# Fitting a nanobody to a helical site on a Shewanella protein

A helical surface that mixes charged, polar and oily side chains sets a binder two tasks: cover the nonpolar patches, and supply partners for the polar groups it strips of water. The site considered here, on a predicted periplasmic protein from Shewanella, posed both.

Target sequence, possibly one domain of the protein: MSHVGSVVVNNNKLDKQKSQRYFNNQQVERDINHLELQRKKVIKKRDNQLNALKNRGRWASNNLAGATWQQSLAQEMQAITQQADTLVSTIDRQIAQLKTEFR

Starting nanobody: QVQLVESGGGLVRPGGSLRLSCAASGSSVSLLIVGWYRQAPGKQRELVARIYDEGDIDYADSVKGRFTISRDNAKNAVYLQMNSLKPEDTAVYYCNALALQAPEPYYWGQGTQVTVSS

Folding the sequences together gives this model.
Amino acid sequence: MSHVGSVVVNNNKLDKQKSQRYFNNQQVERDINHLELQRKKVIKKRDNQLNALKNRGRWASNNLAGATWQQSLAQEMQAITQQADTLVSTIDRQIAQLKTEFR
Amino acid sequence: QVQLVESGGGLVRPGGSLRLSCAASGSSVSLLIVGWYRQAPGKQRELVARIYDEGDIDYADSVKGRFTISRDNAKNAVYLQMNSLKPEDTAVYYCNALALQAPEPYYWGQGTQVTVSS
Repeated sequence: MSHVGSVVVNNNKLDKQKSQRYFNNQQVERDINHLELQRKKVIKKRDNQLNALKNRGRWASNNLAGATWQQSLAQEMQAITQQADTLVSTIDRQIAQLKTEFR
Repeated sequence: QVQLVESGGGLVRPGGSLRLSCAASGSSVSLLIVGWYRQAPGKQRELVARIYDEGDIDYADSVKGRFTISRDNAKNAVYLQMNSLKPEDTAVYYCNALALQAPEPYYWGQGTQVTVSS
């Protein structure tokens, strides 16, 4: 038994299963706290982006066609909100997974 | 999908230096908490160093003062500078990431061998 062949693909699968065993509870709790902080940053970024659009709208009200400009602004605000909601949902799923699978 | 690829391993004499690289794809490294783990034959995999997205760094006691972890956002990579290497540093070194805003929380690279021998 002088040689064990290359097992890159199979070892990667085994290493992924074993990686759940390599994290202690203190590291998992710190990671949950970091994810919660990231969640707050996503929300703050959303709020800052929405405020910037509102300020741009007040400044530019007389320079664009009324209803068309307001519709474009609403579409931009909806896109920002939907992007933030998707990220928050992803982060909440990660937090739940850490709490149920790695604790 | 986040992928991590390690490189820079090799054979070096005691007291030598190596620099490991962990190239990330599928996410900006600024959205990752990246760590180096190592596993020697017959031993459990252990944390070596970890760099957080806000810049905080953890080192294992056995490597403090000898190893330095760093992040390069422009190259989308994390590095482990290993100085004053000892035979007990011999291991497969793995890059790991906690991926912020990704479907799975943790991702692993394939590993790179570091051998410190006279």

None of these nanobodies was made or assayed; all structures and binding effects were computed. Numbering runs sequentially along each chain rather than by an antibody scheme, and residues belong to the binder unless assigned to the target.

In the starting model, Tyr106 in the third binding loop (CDR3) lay against target Phe23, Leu98 and Phe102 and hydrogen-bonded to target Asp31. In CDR2, Arg50 and Asp58 formed salt bridges with target Asp31 and Arg30, respectively. This design was the first lead, and each candidate was built from and compared with the current lead.

## Val29Ile

Val29Ile was predicted to be neutral and was not kept. Neither side chain at this CDR1 position made a lasting target contact, so the extra carbon probably had nothing to cover.

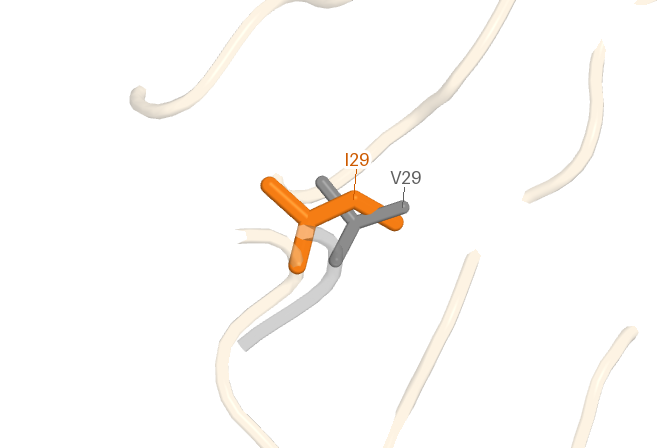
Val29Ile, with the old side chain gray and the new orange; target residues, blue in other close-ups, are too distant to appear. The close-ups each come from a single predicted structure, whose polar contacts are dashed; only those that persist from model to model count as bonds in the text.

## Tyr52Asp and Ala99Ser

Together, Tyr52Asp and Ala99Ser were expected to reduce affinity. Tyr52 had rested against target Arg30 and His34, while the Ala99 backbone bonded to target Gln94. The candidate could not be placed reliably. Trading a ring for a negative charge near target Asp31 may have hurt, but neither replacement was tried alone.

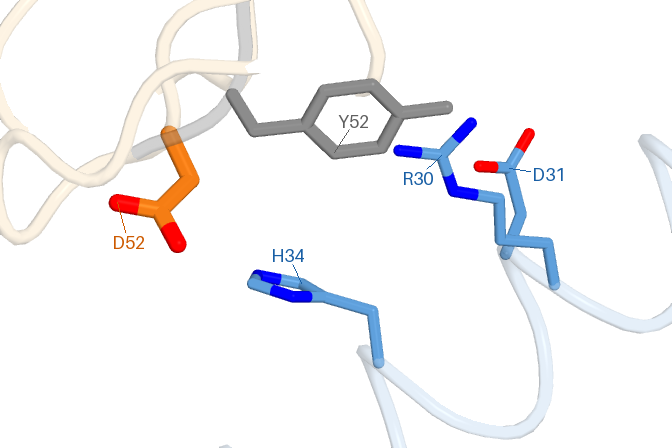
Tyr52Asp with target Arg30, Asp31 and His34.

## Gly55Ser and Ala102Pro

The Gly55Ser and Ala102Pro candidate was expected to be a stronger binder and became the current lead. Position 55 in CDR2 had no stable contact before or after. Pro102 gave up alanine's backbone hydrogen bond to target Gln94 and only grazed that helix, but Tyr52 gained a bond to target Asp31, and binder Leu98 reached target Leu35. Proline may have stiffened CDR3 usefully, though its effect was inseparable from serine's.

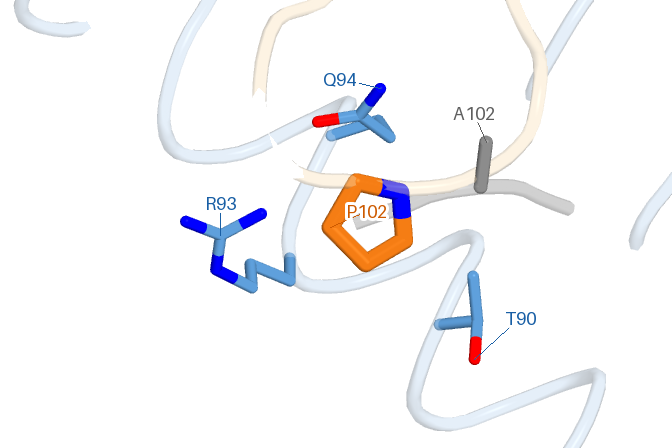
Ala102Pro with target Thr90, Arg93 and Gln94.

## Arg50Ser, Leu100Ser, Pro103Gln and Tyr107Ser

Combining Arg50Ser, Leu100Ser, Pro103Gln and Tyr107Ser was computed to be highly unfavorable, and no dependable binding geometry emerged. The three CDR3 residues had touched the target only lightly, whereas Arg50 had paired with target Asp31. Serine cannot form that salt bridge, making its loss a plausible but unproven cause.

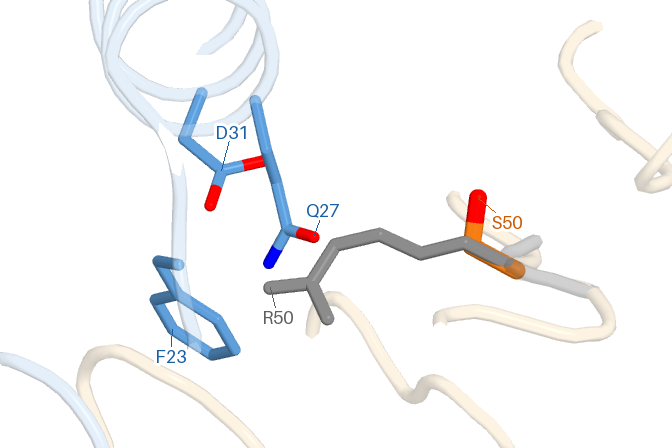
Arg50Ser, overlaid on the earlier pose, with target Phe23, Gln27 and Asp31.

## Asp56Asn and Leu98Arg

Asp56Asn with Leu98Arg was expected to reduce affinity sharply. Asp56 had formed a salt bridge with target Arg30, and binder Leu98 had nestled against target Asp31 and Leu35. The new complex was too uncertain to interpret. Either removing the acid or forcing a long, charged chain into a packed position could have been responsible.

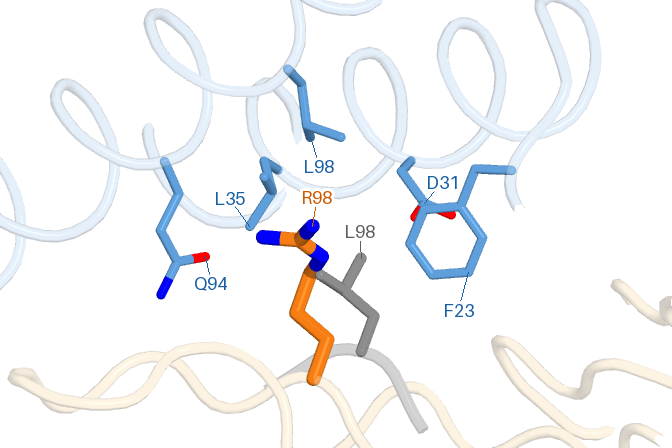
Leu98Arg with target Phe23, Asp31, Leu35, Gln94 and Leu98.

## Ser28Thr

Ser28Thr was predicted to be beneficial and was carried forward. Neither residue held a target contact, but nearby Leu32 now settled against target His34, Leu35 and Gln38. Some other contacts lapsed, including the bond from Glu104 to target Gln97. Threonine's branched side chain may have acted indirectly, by shaping CDR1.

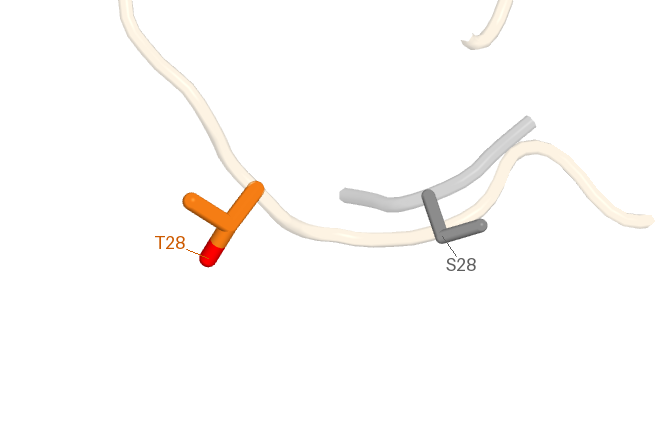
Ser28Thr, with the old binder overlaid on the new pose and no target residue nearby.

## Gln101Leu

With Gln101Leu, the nanobody was expected to be a weaker binder. Glutamine had skimmed target Thr90 and Gln94. Leucine gained a backbone hydrogen bond to the latter, but over in CDR1, Leu32 lost its packing. That distant loss may have outweighed the local gain in this background.

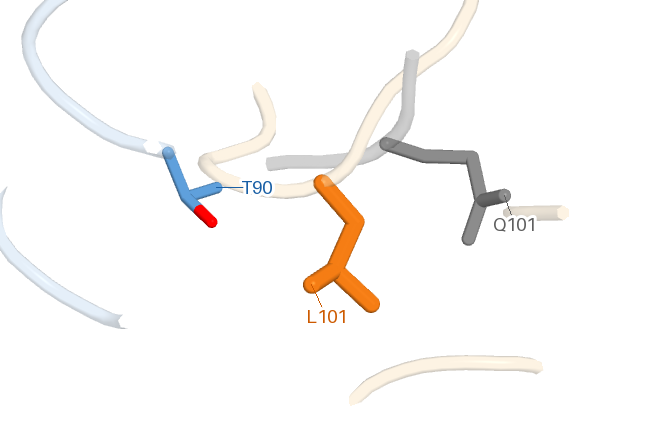
Gln101Leu with target Thr90.

## Pro103Asp

Pro103Asp was expected to leave affinity about the same, so the current lead stood. Backbone hydrogen bonds to target Arg93 and Gln97 gave way to glancing contact with target Asn12 and Gln97. A new bond from the Gln101 backbone to target Gln94 perhaps compensated.

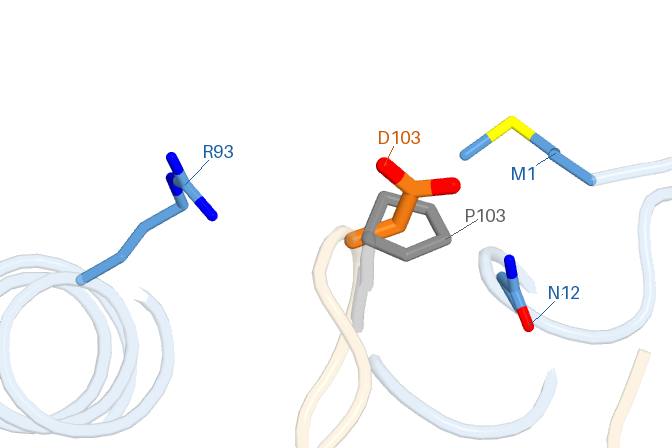
Pro103Asp with target Met1, Asn12 and Arg93.

## Pro105Tyr and Tyr107Arg

The pair Pro105Tyr and Tyr107Arg was predicted to be deleterious. Pro105 had fitted against target Gln94, Leu98 and Phe102, whereas the larger tyrosine lay on target Gln97. Position 107 brushed target Asn12 and Asp15 either way, so lost nonpolar packing at 105 seemed the likelier explanation.

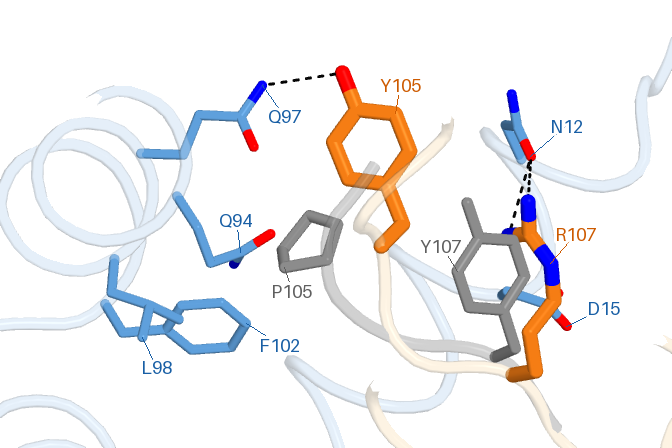
Pro105Tyr and Tyr107Arg with target Asn12, Asp15, Gln94, Gln97, Leu98 and Phe102.

## Val29Ile and Glu54Pro

Val29Ile plus Glu54Pro was computed to be unfavorable. Neither position engaged the target steadily before or after, so their own contacts offered no explanation. Leu32 again came away from target His34, Leu35 and Gln38, suggesting an indirect effect on loop shape.

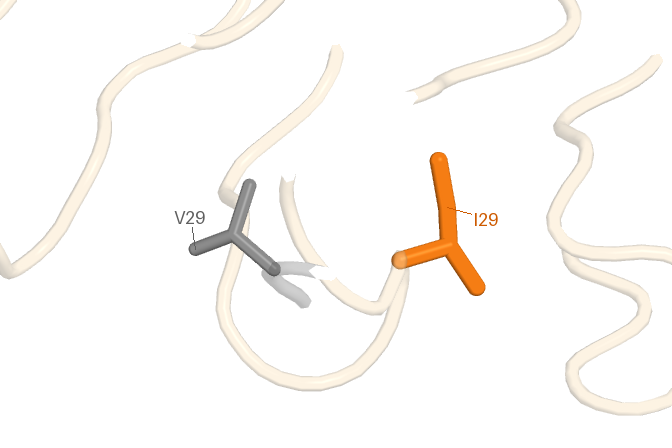
Val29Ile, with the old binder overlaid on the new pose and no target residue nearby.

## Thr28Ile, Ile33Thr, Pro102Gly and Tyr106Thr

A candidate carrying Thr28Ile, Ile33Thr, Pro102Gly and Tyr106Thr was expected to be a much weaker binder. The nanobody shifted, and Thr106 met target Tyr22 in place of tyrosine's broad packing and bond to target Asp31. Thr33 gained its own bond to that aspartate, position 28 stayed off the interface, and position 102 remained peripheral. Losing the ring probably mattered, though the other changes could have contributed.

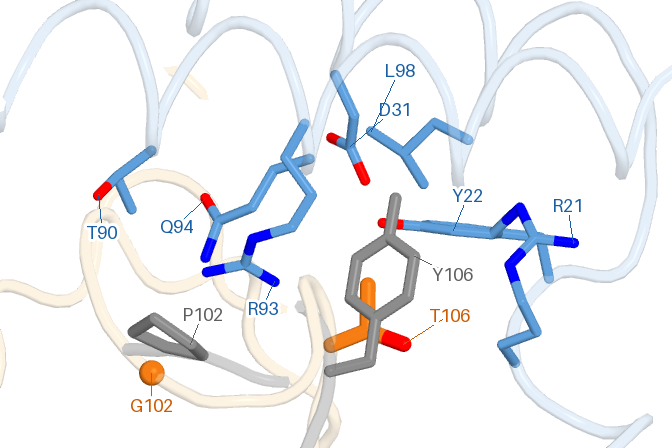
Tyr106Thr and Pro102Gly with target residues including Tyr22, Asp31, Arg93 and Gln94.

## Ile57Glu and Pro105Gln

Ile57Glu and Pro105Gln together were predicted to be strongly deleterious. Position 57 lost a faint contact with target Arg30, Gln105 kept only a trace of proline's packing, at target Phe102, and the binder moved. A flexible, polar side chain plausibly suited this oily patch less well than a compact ring.

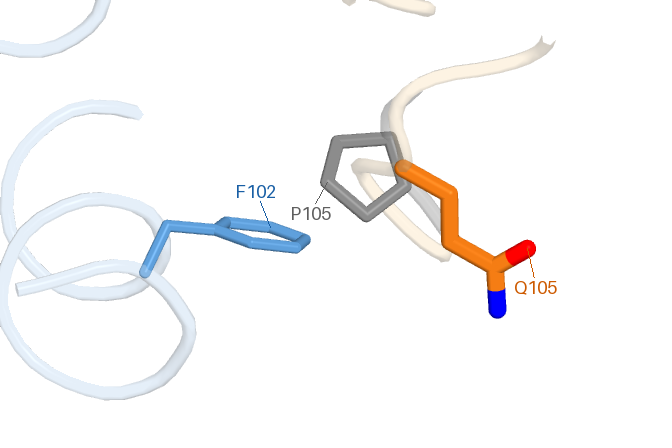
Pro105Gln with target Phe102, the old binder overlaid on the new pose.

## Val34Ala, Glu54Pro, Gln101Leu and Pro103Asp

The combination of Val34Ala, Glu54Pro, Gln101Leu and Pro103Asp was expected to enhance affinity, and all four entered the current lead. Binder positions 34 and 54 made no persistent contacts. Leu101 bonded through its backbone to target Gln94, Asp103 gave up proline's backbone bonds, and Tyr106 added packing against target Asp31. This time Leu32 held its place.

Alone, Gln101Leu had been computed as unfavorable and Pro103Asp as neutral, and Glu54Pro had belonged to an unfavorable pair. Their effects apparently depended on context, and Val34Ala, never tried alone, could not be given the credit.

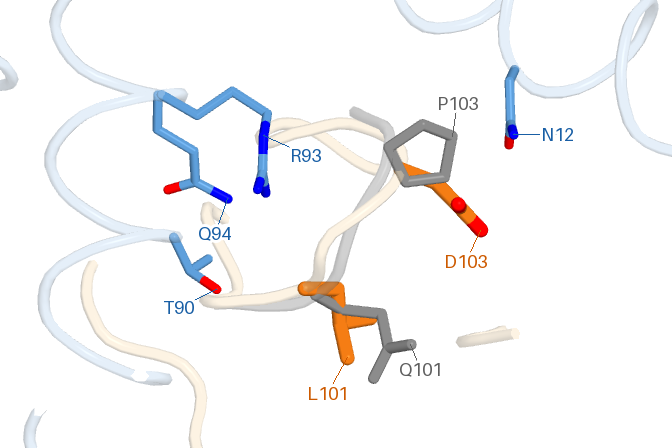
Pro103Asp and Gln101Leu with target Asn12, Thr90, Arg93 and Gln94.

## Glu104Gln and Tyr106Met

Glu104Gln with Tyr106Met was computed to be very unfavorable. Position 104 let go of target Asn12, and methionine only brushed target Phe23 and Leu98. It has neither tyrosine's flat face nor a hydroxyl for target Asp31, which suggested that hydrophobicity alone was insufficient at 106.

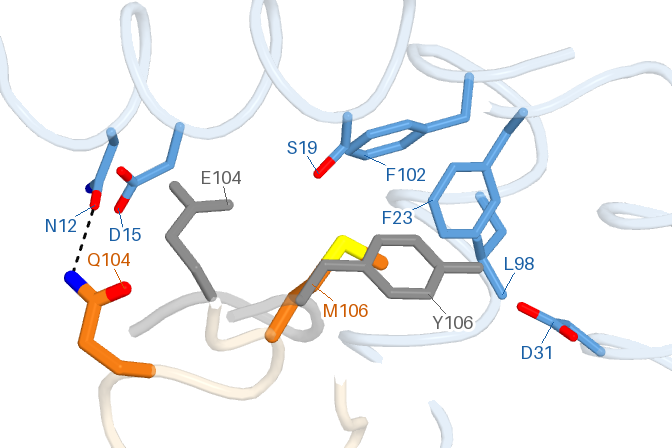
Tyr106Met and Glu104Gln with target residues including Asn12, Phe23, Asp31 and Leu98.

## Leu101Ile and Tyr106Arg

Introducing Leu101Ile and Tyr106Arg was expected to reduce affinity. Ile101 preserved the backbone bond to target Gln94. Arg106 stayed against target Phe23 and formed salt bridges with target Asp31 and Glu101, but no longer covered target Leu98 and Phe102. Charge pairing seemed to repay only part of the lost packing.

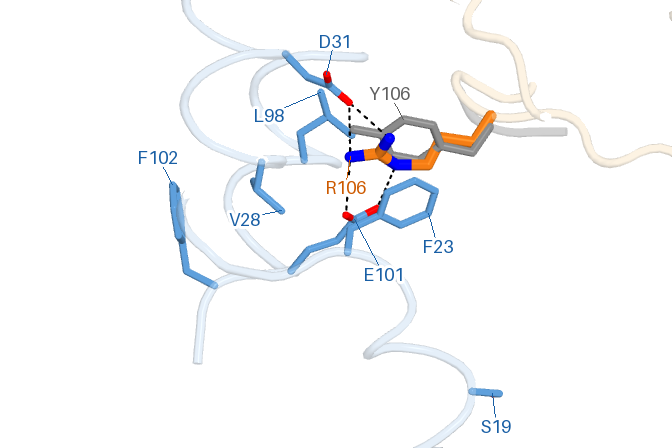
Tyr106Arg with target residues including Phe23, Asp31, Glu101 and Phe102.

## Tyr52Phe, Pro102Trp, Asp103Asn and Pro105His

The set Tyr52Phe, Pro102Trp, Asp103Asn and Pro105His was predicted to be severely deleterious, and it gave no trustworthy pose. It removed the Tyr52 hydroxyl, a likely partner for target Asp31, and replaced the well-packed Pro105. Positions 102 and 103 had made only marginal contacts, but losing two prolines might also have loosened CDR3. No single cause could be isolated.

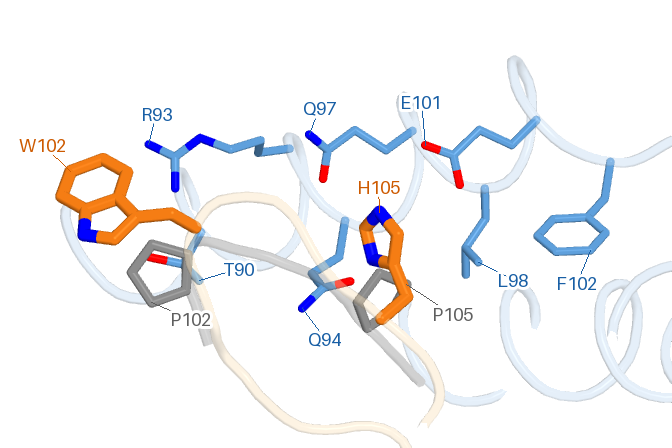
Pro105His and Pro102Trp with target residues including Arg93, Gln94, Leu98 and Phe102.

## Asn96Ile

Asn96Ile was computed to be neutral and was not adopted. Isoleucine touched target Phe23 less closely than asparagine had, while Arg50 moved its packing from target Gln27 to that ring. Extra hydrophobicity at the base of CDR3 brought no evident gain.

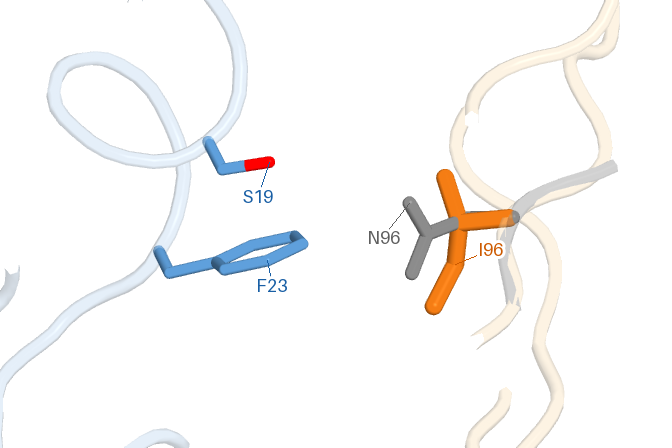
Asn96Ile with target Ser19 and Phe23.

## Tyr106Trp

Tyr106Trp alone was expected to reduce affinity greatly. Of tyrosine's partners, tryptophan retained only target Phe23; the bond to target Asp31 disappeared and the nanobody shifted. The larger ring system probably could not combine packing and hydrogen bonding in the same space.

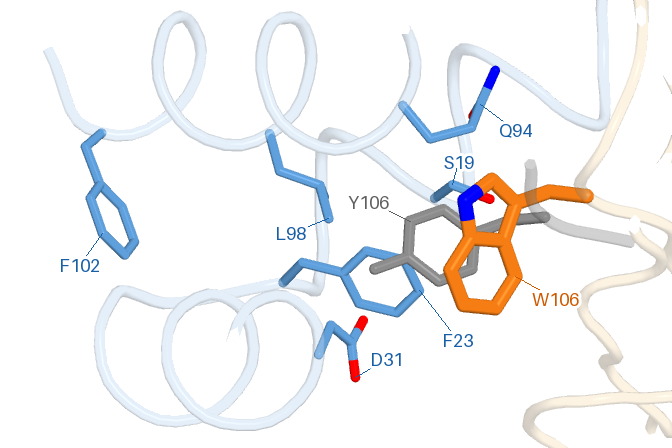
Tyr106Trp with target residues including Phe23, Asp31, Leu98 and Phe102.

## Leu98Ile

The Leu98Ile candidate was expected to be a far weaker binder. Isoleucine lay against target Asp31 instead of target Leu35, and Leu32 lost its hold on target His34 and Leu35. Moving the branch point closer to the backbone, with no change in size, apparently disrupted the packing of both loops.

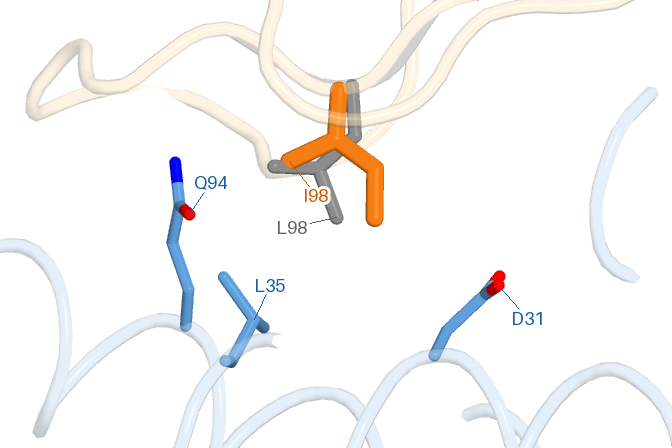
Leu98Ile with target Asp31, Leu35 and Gln94.

## The resulting design

The best design overall carried Ser28Thr, Val34Ala, Glu54Pro, Gly55Ser, Gln101Leu, Ala102Pro and Pro103Asp. It was expected to be a much stronger binder than the start, with an interface modelled at moderate confidence.

Its sequence: QVQLVESGGGLVRPGGSLRLSCAASGSTVSLLIAGWYRQAPGKQRELVARIYDPSDIDYADSVKGRFTISRDNAKNAVYLQMNSLKPEDTAVYYCNALALLPDEPYYWGQGTQVTVSS

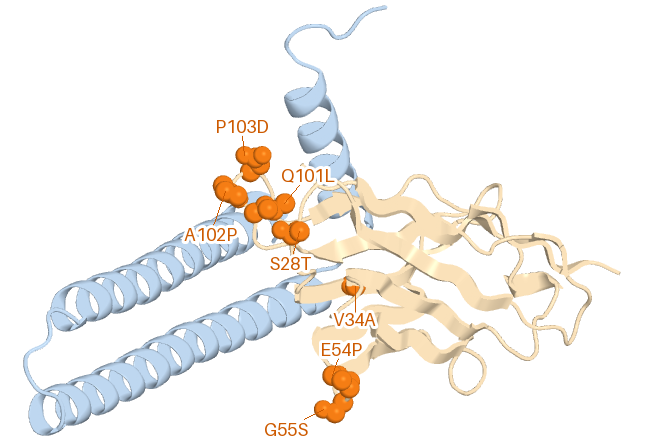
The whole complex, with the target pale blue, the binder pale orange and side chains that differ from the start as orange spheres.

## What this target wants from a binder

The predictions favored tyrosine at 106, whose ring covered target Phe23, Leu98 and Phe102 while it hydrogen-bonded to target Asp31. Nearby, they favored compact proline at 105 and leucine at 98, the latter against target Leu35. Leu32 packing accompanied the later leads, and framework Tyr37, Arg45 and Trp108, never varied, covered the patch formed by target Tyr22 and Phe23.

Opposite target Arg30 and Asp31, the favored designs kept positive Arg50, hydrogen-bonding Tyr52 and acidic Asp56 and Asp58, although none was probed alone.

The predictions argued against resizing the ring at 106, putting bulky or polar groups at 105, altering the branching at 98 or stripping away the CDR2 charge pairs. Predicted gains came from replacements at the rim of the interface or away from it, in candidates that preserved these central side chains.